Variations on a minibinder for a fimbrial protein

The target was a fimbrial protein from Enterobacterales, one of the proteins that make up hair-like fibers on the bacterial surface. Its binding site ran along a set of beta strands and neighboring loops, with exposed backbone edges, hydrophobic side chains between them and polar residues around the rim.

Target sequence: MRTGTMMMRLFNLALLGLSAAGPGMALAAVENNVHFSGTLVAEPCVIPAGEENVRLEFGTVVDKYLYANQRTHSQPFTIHLTECDPAIAPTLSVTFSGTPSTALPGLLALDAGSGASGVAIGLETQDGKALPLEQISPVTVLVAGENRVTYQAYVQGEPGAIADRSIGHGEFTATANFSLNYE

Starting minibinder, 92 residues: GEPDYDVIGYGTGTRLPFNPDGTPLPPGSHRYVYRYYLIIAYSPILPSDATEEEIEAAKEEHRRRIAEAKTPEERAQLEAGFRRFLEQLEAQ

In silico complex, binder last:
Amino acid sequence: MRTGTMMMRLFNLALLGLSAAGPGMALAAVENNVHFSGTLVAEPCVIPAGEENVRLEFGTVVDKYLYANQRTHSQPFTIHLTECDPAIAPTLSVTFSGTPSTALPGLLALDAGSGASGVAIGLETQDGKALPLEQISPVTVLVAGENRVTYQAYVQGEPGAIADRSIGHGEFTATANFSLNYE
Amino acid sequence: GEPDYDVIGYGTGTRLPFNPDGTPLPPGSHRYVYRYYLIIAYSPILPSDATEEEIEAAKEEHRRRIAEAKTPEERAQLEAGFRRFLEQLEAQ
Repeated sequence: MRTGTMMMRLFNLALLGLSAAGPGMALAAVENNVHFSGTLVAEPCVIPAGEENVRLEFGTVVDKYLYANQRTHSQPFTIHLTECDPAIAPTLSVTFSGTPSTALPGLLALDAGSGASGVAIGLETQDGKALPLEQISPVTVLVAGENRVTYQAYVQGEPGAIADRSIGHGEFTATANFSLNYE
Repeated sequence: GEPDYDVIGYGTGTRLPFNPDGTPLPPGSHRYVYRYYLIIAYSPILPSDATEEEIEAAKEEHRRRIAEAKTPEERAQLEAGFRRFLEQLEAQ
């Protein structure tokens, strides 16, 4: 049987451990004679050492400002890409991921352990267009060498917290992942 | 076409032939998944009824962080944060 169906079912039986003494297929898996035969490819760009964690500080946010305006002004942050080779991939887009806010779908929730509450973090393109979590950004055309790609973030009050004037005071942090998508 | 070369030992990227939603990418296209972090740094929310002492303490903390900045870029970001805080106070 050259079909993957038969091999998939044998893989499931191998998960049960009964094939530890088995020949052939189990021997290859159990004996760990698999050599590395995959392809490792050069990354199209490099983020410099020490810049893998992009940090952004909003400064102090006053709750009355959020009650009056719903959100802060946006603040830019930049992803710094070096040694870019457009011959490998000429374009880049970015996806941000993290724990979504329940009250503000598509926005980033505060980290657990934050003292503040009733707010979430919005992300935008450089020109202020909303960029929800998990949504691929607009394409950036890469140039050889250095590229700087800029996005923005802001703090937004949750509608219920604004209505009840119940934004929780204190300090907060928030964490997102970002993934670089080259084409 | 794409360059046909491999770099052994860089270890952290995954080359994927499909979009995050599982749909295939065009032939010859690839997506690298490389995990980086955006960290929203420590940012306090101050109540509107904060005392003058609490407001001055917040201002001093901003000044301290600006004075401790290690790069011109960090200093500029911290100075912008301080301006935004002051603007919020004046908008009340």

Every structure and every verdict on binding here came from computer prediction, not measurement.

The binder laid an extended segment, roughly Y36 to L46, along the site and hydrogen-bonded it to the target's backbone, while two helices leaned against the rim. Each candidate was made from the best design so far, called the baseline, and compared with it. All mutations were in the binder.

As for the first candidate, P3M with L38W, it was predicted to bind about as well as the start. Position 3 had no lasting target contact in either form. The binder's L38 had nestled among target V54, F77 and F96, whereas tryptophan lay against target N53 and T175 and switched its backbone partner from A176 to V54. The strand seemed to accommodate the large ring by rearranging. Neither mutation was kept.

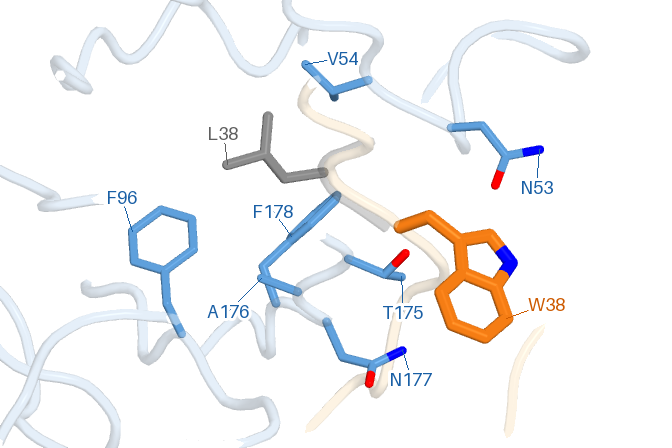
L38W, with the old side chain in gray, the new one in orange and target residues including N53, V54, F96 and T175 in blue. These views use one predicted model apiece and draw its polar contacts as dashes; a bond that most other predictions lack is treated as absent in the text.

If I8F and P47Q were made, the models suggested, binding would probably be unchanged. Loop position 8 never settled against the target. At 47, glutamine preserved proline's contact with target H169 and added a hydrogen bond to it. Such bonds compete with water, which may be why this one brought no evident benefit. The baseline stayed.

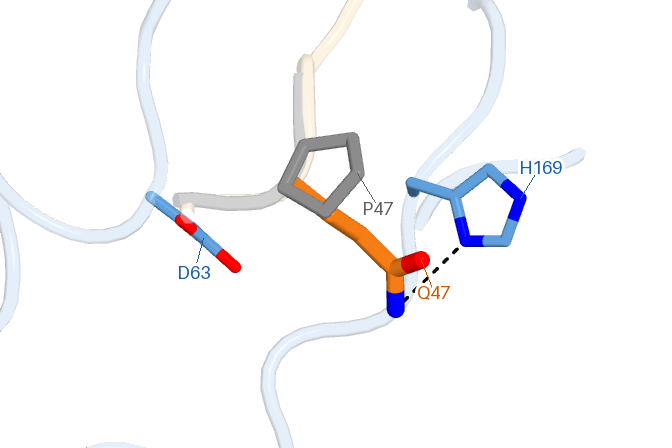
P47Q beside target D63 and H169.

The candidate carrying Y36F and I39P was expected to bind more weakly than the baseline. Phenylalanine at 36 still met target I47, F178 and L180 but lost E52. The binder's I39 had made backbone hydrogen bonds with target V54 and L56, which vanished with proline, as did those from binder Y37 nearby. Proline has no amide hydrogen to donate, making it the likelier culprit, though it was not tested alone. Both were dropped.

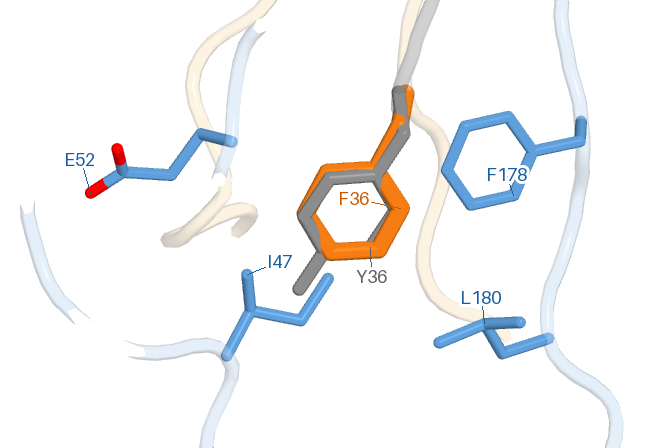
Y36F among target I47, E52, F178 and L180.

For R84N, the computed call was no difference. Arginine, in the binder's second helix, had rested against target Q75 and hydrogen-bonded to it. The shorter asparagine only grazed target H73, S74 and Q75, suggesting that the arginine contact was dispensable. The start remained the baseline.

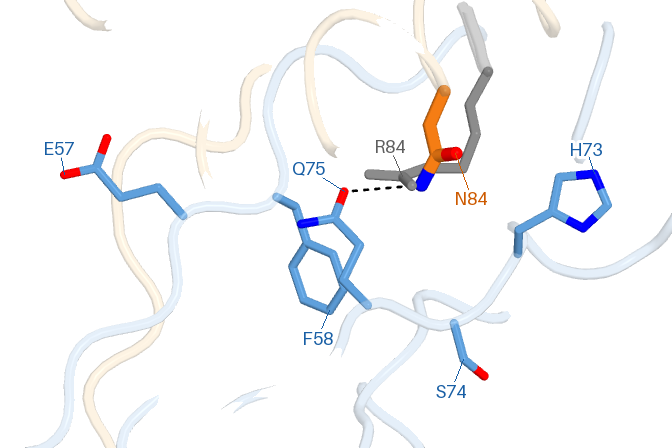
R84N near target H73, S74 and Q75.

The A91S mutation was neutral for predicted binding. Alanine and serine alike only brushed target Y65 from the end of the second helix, so the added hydroxyl apparently had little to do. It was not kept.

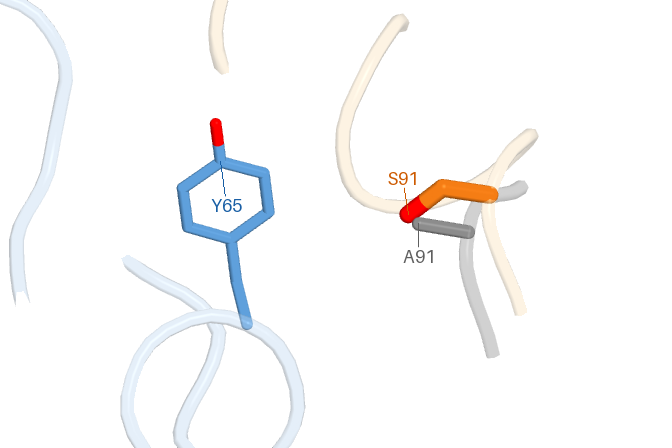
A91S next to target Y65.

With V7E and R84N together, the binder ended up with better predicted binding. This time binder N84 hydrogen-bonded to target Q75, as arginine had, while loop position 7 made no consistent contact before or after. Since R84N alone had been neutral, the gain seemed to need V7E, by itself or in combination, but the contacts did not explain it. Both mutations entered the baseline.

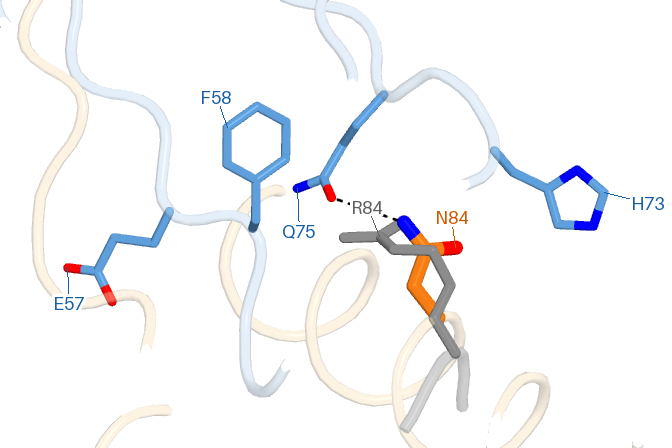
R84N with target E57, F58, H73 and Q75.

If E7I and H62R were added, modelled binding would probably stay level. Position 7 again found no partner. In the first helix, histidine 62 had hydrogen-bonded to the side chain and backbone of target T60. Arginine gave that up for a salt bridge with target E57, possibly an even trade. Neither was adopted.

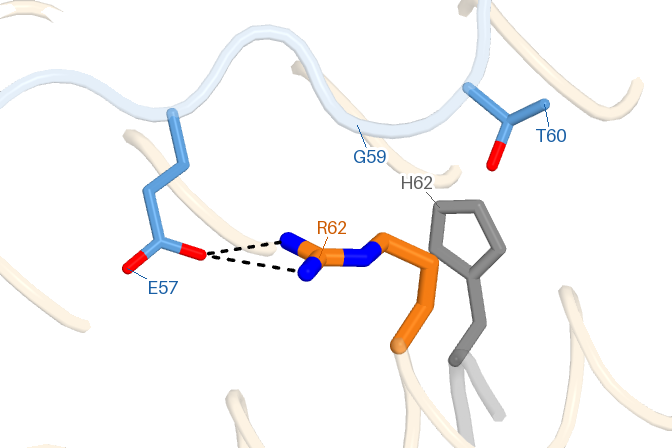
H62R near target E57, G59 and T60.

The candidate with Y37Q and G81A was expected to hold the target more tightly. On the strand, glutamine 37 kept the backbone bond to target V54 and leaned on T175 where tyrosine had leaned on N177. In the second helix, glycine 81 had hardly reached the target, while alanine hydrogen-bonded through its backbone to target Q75. Alanine also favors helices more than glycine does and may have steadied this one, but the credit could not be divided. Both were carried forward.

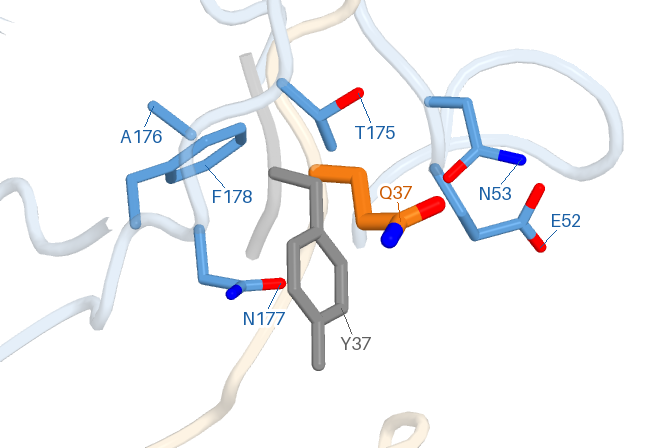
Y37Q with target residues including E52, N53, T175 and N177.

For F18H, the predicted verdict was no change. Neither ring made lasting contact with the target from this binder loop, which fitted the indifference to a more polar side chain. Phenylalanine stayed.

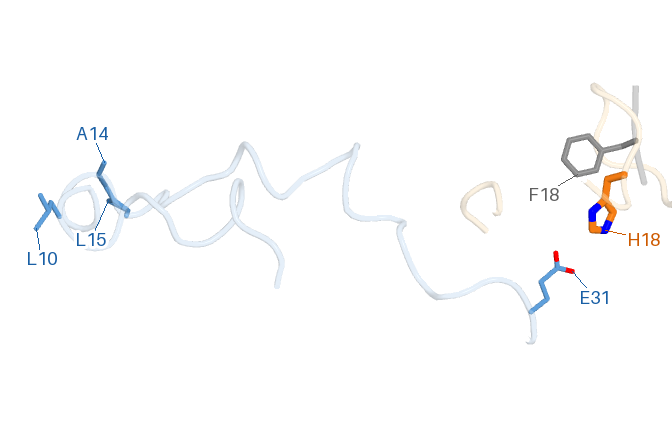
F18H with target L10, A14, L15 and E31.

The A81L mutation neither helped nor hurt computed binding. Leucine reached from the second helix to target E57, F58, G59 and Q75, but alanine's backbone bond to Q75 went, as did the contact between binder S43 and target F58. The extra packing may have been offset by disturbance nearby. The baseline kept alanine.

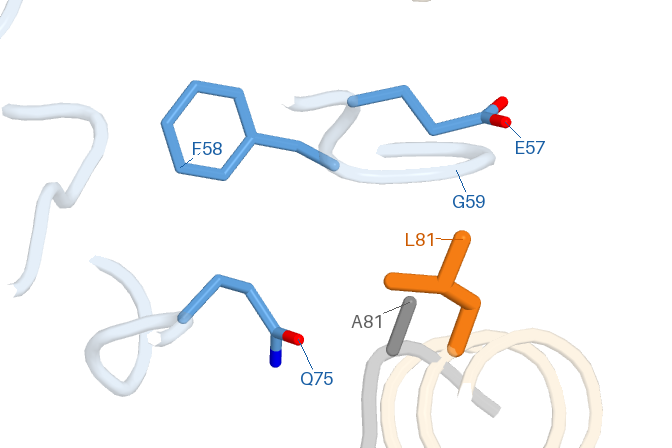
A81L among target E57, F58, G59 and Q75.

As for E73D, the binder was predicted to end up binding about as well as before. Aspartate is one carbon shorter than glutamate, yet it maintained the salt bridge from the second helix to target R148, so either length seemed adequate. The mutation was set aside.

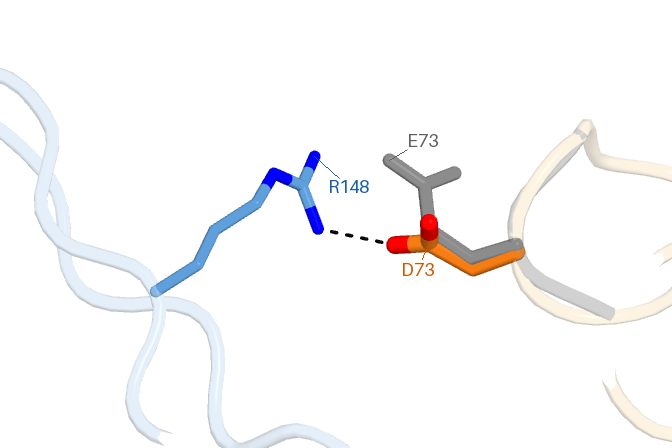
E73D beside target R148.

If Y36K and I39Q were introduced, predicted binding would probably be unaffected. Lysine 36 lost tyrosine's contact with target L180 but still lay along I47, E52 and F178, its long carbon chain perhaps standing in for the ring. Glutamine 39, like isoleucine, touched target N53 and made the backbone bonds to V54 and L56. Set beside the earlier proline, this suggested that the backbone mattered more than the side chain at 39. The baseline did not change.

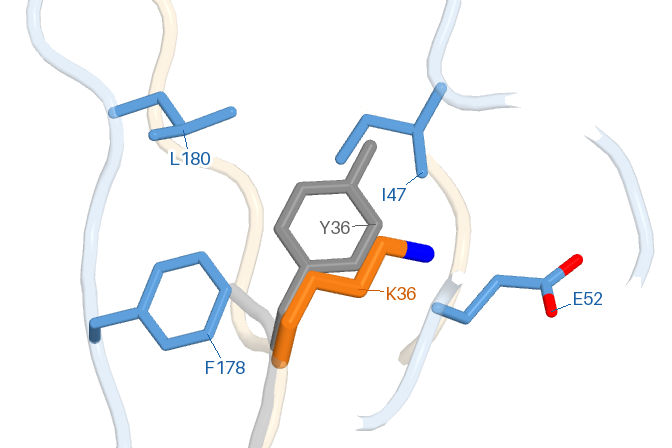
Y36K among target I47, E52, F178 and L180.

The L38F candidate was expected to bind just as tightly as the baseline. Phenylalanine retained leucine's contacts with target V54 and F77 and its backbone bond to A176, and it also pressed against target L56 and A176. The hydrophobic pocket appeared to have room for a ring without rewarding it. Leucine stayed.

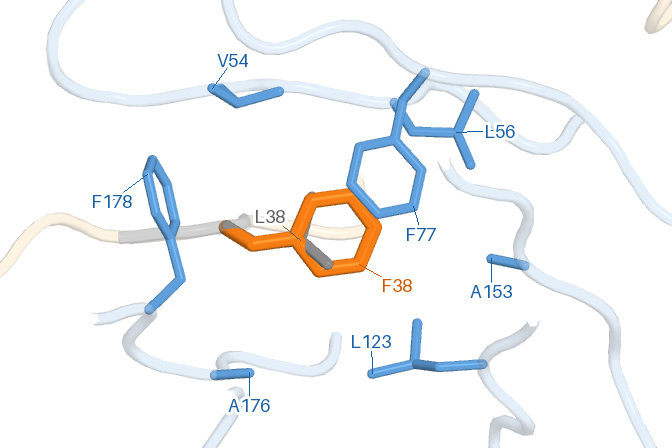
L38F with target residues including V54, L56, F77 and A176.

For L38V with Q77Y, the computed call was far worse. Valine 38 lost leucine's contact with target V54, although it touched F77, F96 and F178. In the second helix, glutamine 77 had rested on target L56 and hydrogen-bonded to the backbone of E57. Tyrosine did neither, instead lying against E57 and bonding through its own backbone to target Q75. Losing that hold on the target's backbone could have been costly, but valine's share was unknown. Both were rejected.

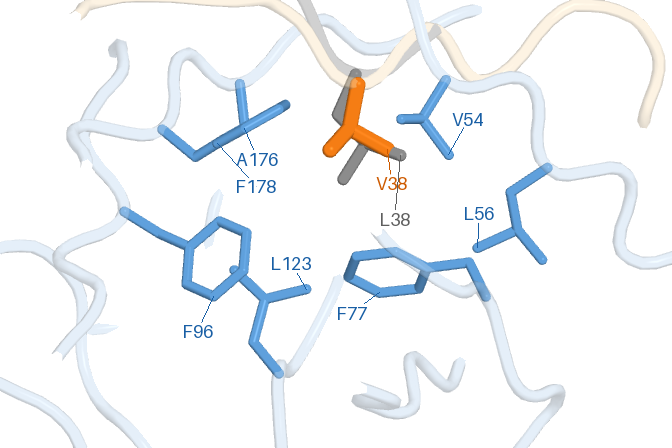
L38V with target residues including V54, F77, F96 and F178.

The S48D and F85W mutations together hurt predicted binding badly. At loop position 48, aspartate kept serine's contacts and gained a salt bridge with target K64, but it also brought a negative charge close to target D63. In the second helix, phenylalanine 85 had covered target T60 and V62, and tryptophan met only T60. Charge repulsion, lost hydrophobic packing or both could have been responsible. Neither was kept.

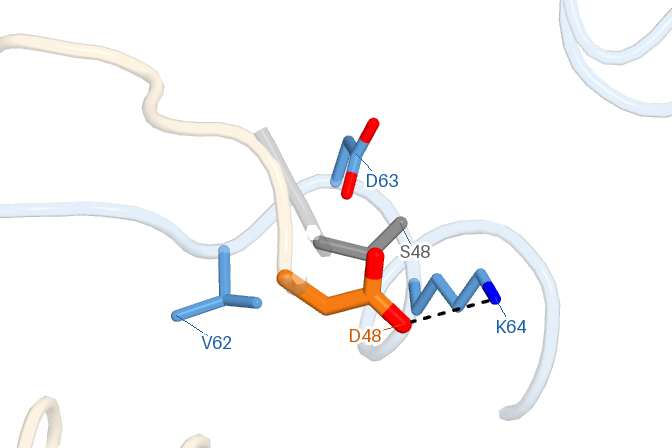
S48D beside target V62, D63 and K64.

As for P44R, the binder ended up with far better predicted binding. Proline had sat in a binder strand against target T60 and E171, with a backbone bond to V61. Arginine preserved all of this while adding a backbone bond with target G59 and a hydrogen bond to T60. No salt bridge appeared for it, so a plausible reason was that replacing proline supplied an amide hydrogen and extended the strand pairing. This candidate became the baseline.

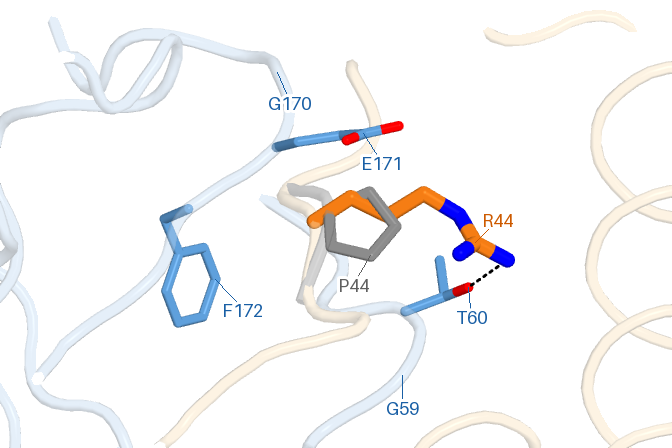
P44R with target residues including G59, T60 and E171.

If S29Y were made, the prediction ran, binding would probably be much the same. Serine had only skimmed target G38 from a binder loop, and tyrosine found no stable contact, so its larger surface apparently went unused. Serine was retained.

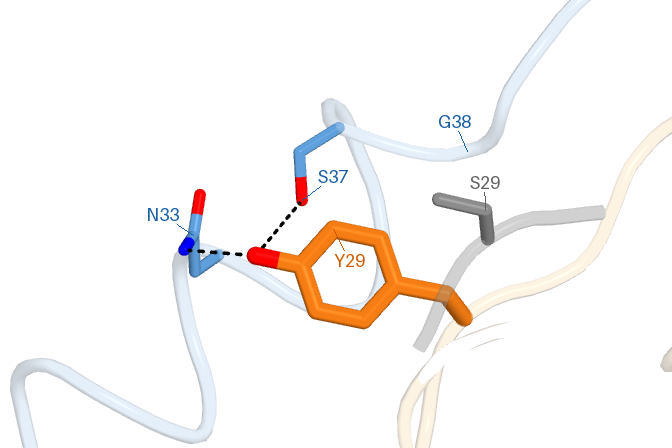
S29Y, with the old binder laid onto the new pose, near target N33, S37 and G38.

The candidate combining Q77H and F85Y was expected to bind about as tightly as the baseline. Histidine 77 preserved glutamine's contact with target L56 and its hydrogen bond to the E57 backbone, and it added a bond to the backbone of target P76, while binder N84 lost its bond to target Q75. Tyrosine 85 covered target T60 and V62 as phenylalanine had. The pair may have been tolerated because it kept contacts that Q77Y and F85W had lost. It was not adopted.

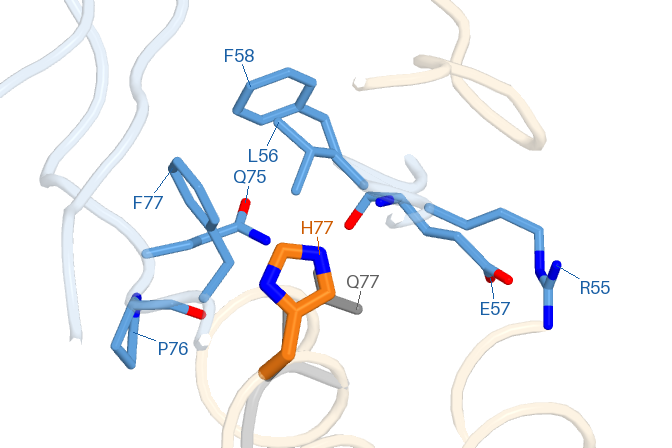
Q77H with target residues including L56, E57, Q75 and P76.

The best design overall was therefore the P44R candidate, which also carried V7E, Y37Q, G81A and R84N. It was predicted to bind far better than the start, with a confidently modelled interface.

Its sequence: GEPDYDEIGYGTGTRLPFNPDGTPLPPGSHRYVYRYQLIIAYSRILPSDATEEEIEAAKEEHRRRIAEAKTPEERAQLEAAFRNFLEQLEAQ

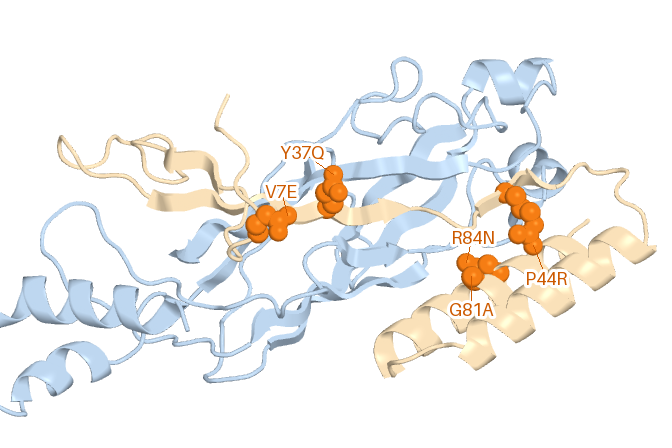
The whole final complex, with the target in pale blue, the binder in pale orange and side chains that differ from the start as orange spheres.

Above all, the predictions favored a binder whose residues 36 to 46 paired their backbone with the target on both sides, along target E52 to D63 and G170 to F178. Hydrophobic side chains filled the space between: binder Y36 against target I47 and F178, L38 against V54 and F77, I40 against L56 and F58, and I45 against V119 and F172. The two isoleucines were never varied, while 38 accepted phenylalanine and 36 accepted lysine in a paired mutation. Binder positions 39 and 44 appeared to need a backbone able to donate a hydrogen bond, and arginine at 44 gave the clearest predicted gain from a single mutation.

Along the rim, the models favored binders with glutamine or histidine at 77 to reach the target's E57 backbone, alanine or leucine at 81, and phenylalanine or tyrosine at 85 over target T60 and V62. Extra contacts alone often brought no predicted benefit. The main thing to avoid was proline in the pairing strands. The predictions also argued against valine at 38 with tyrosine at 77, and against aspartate at 48, beside target D63, with tryptophan at 85, though those mutations were judged only as pairs.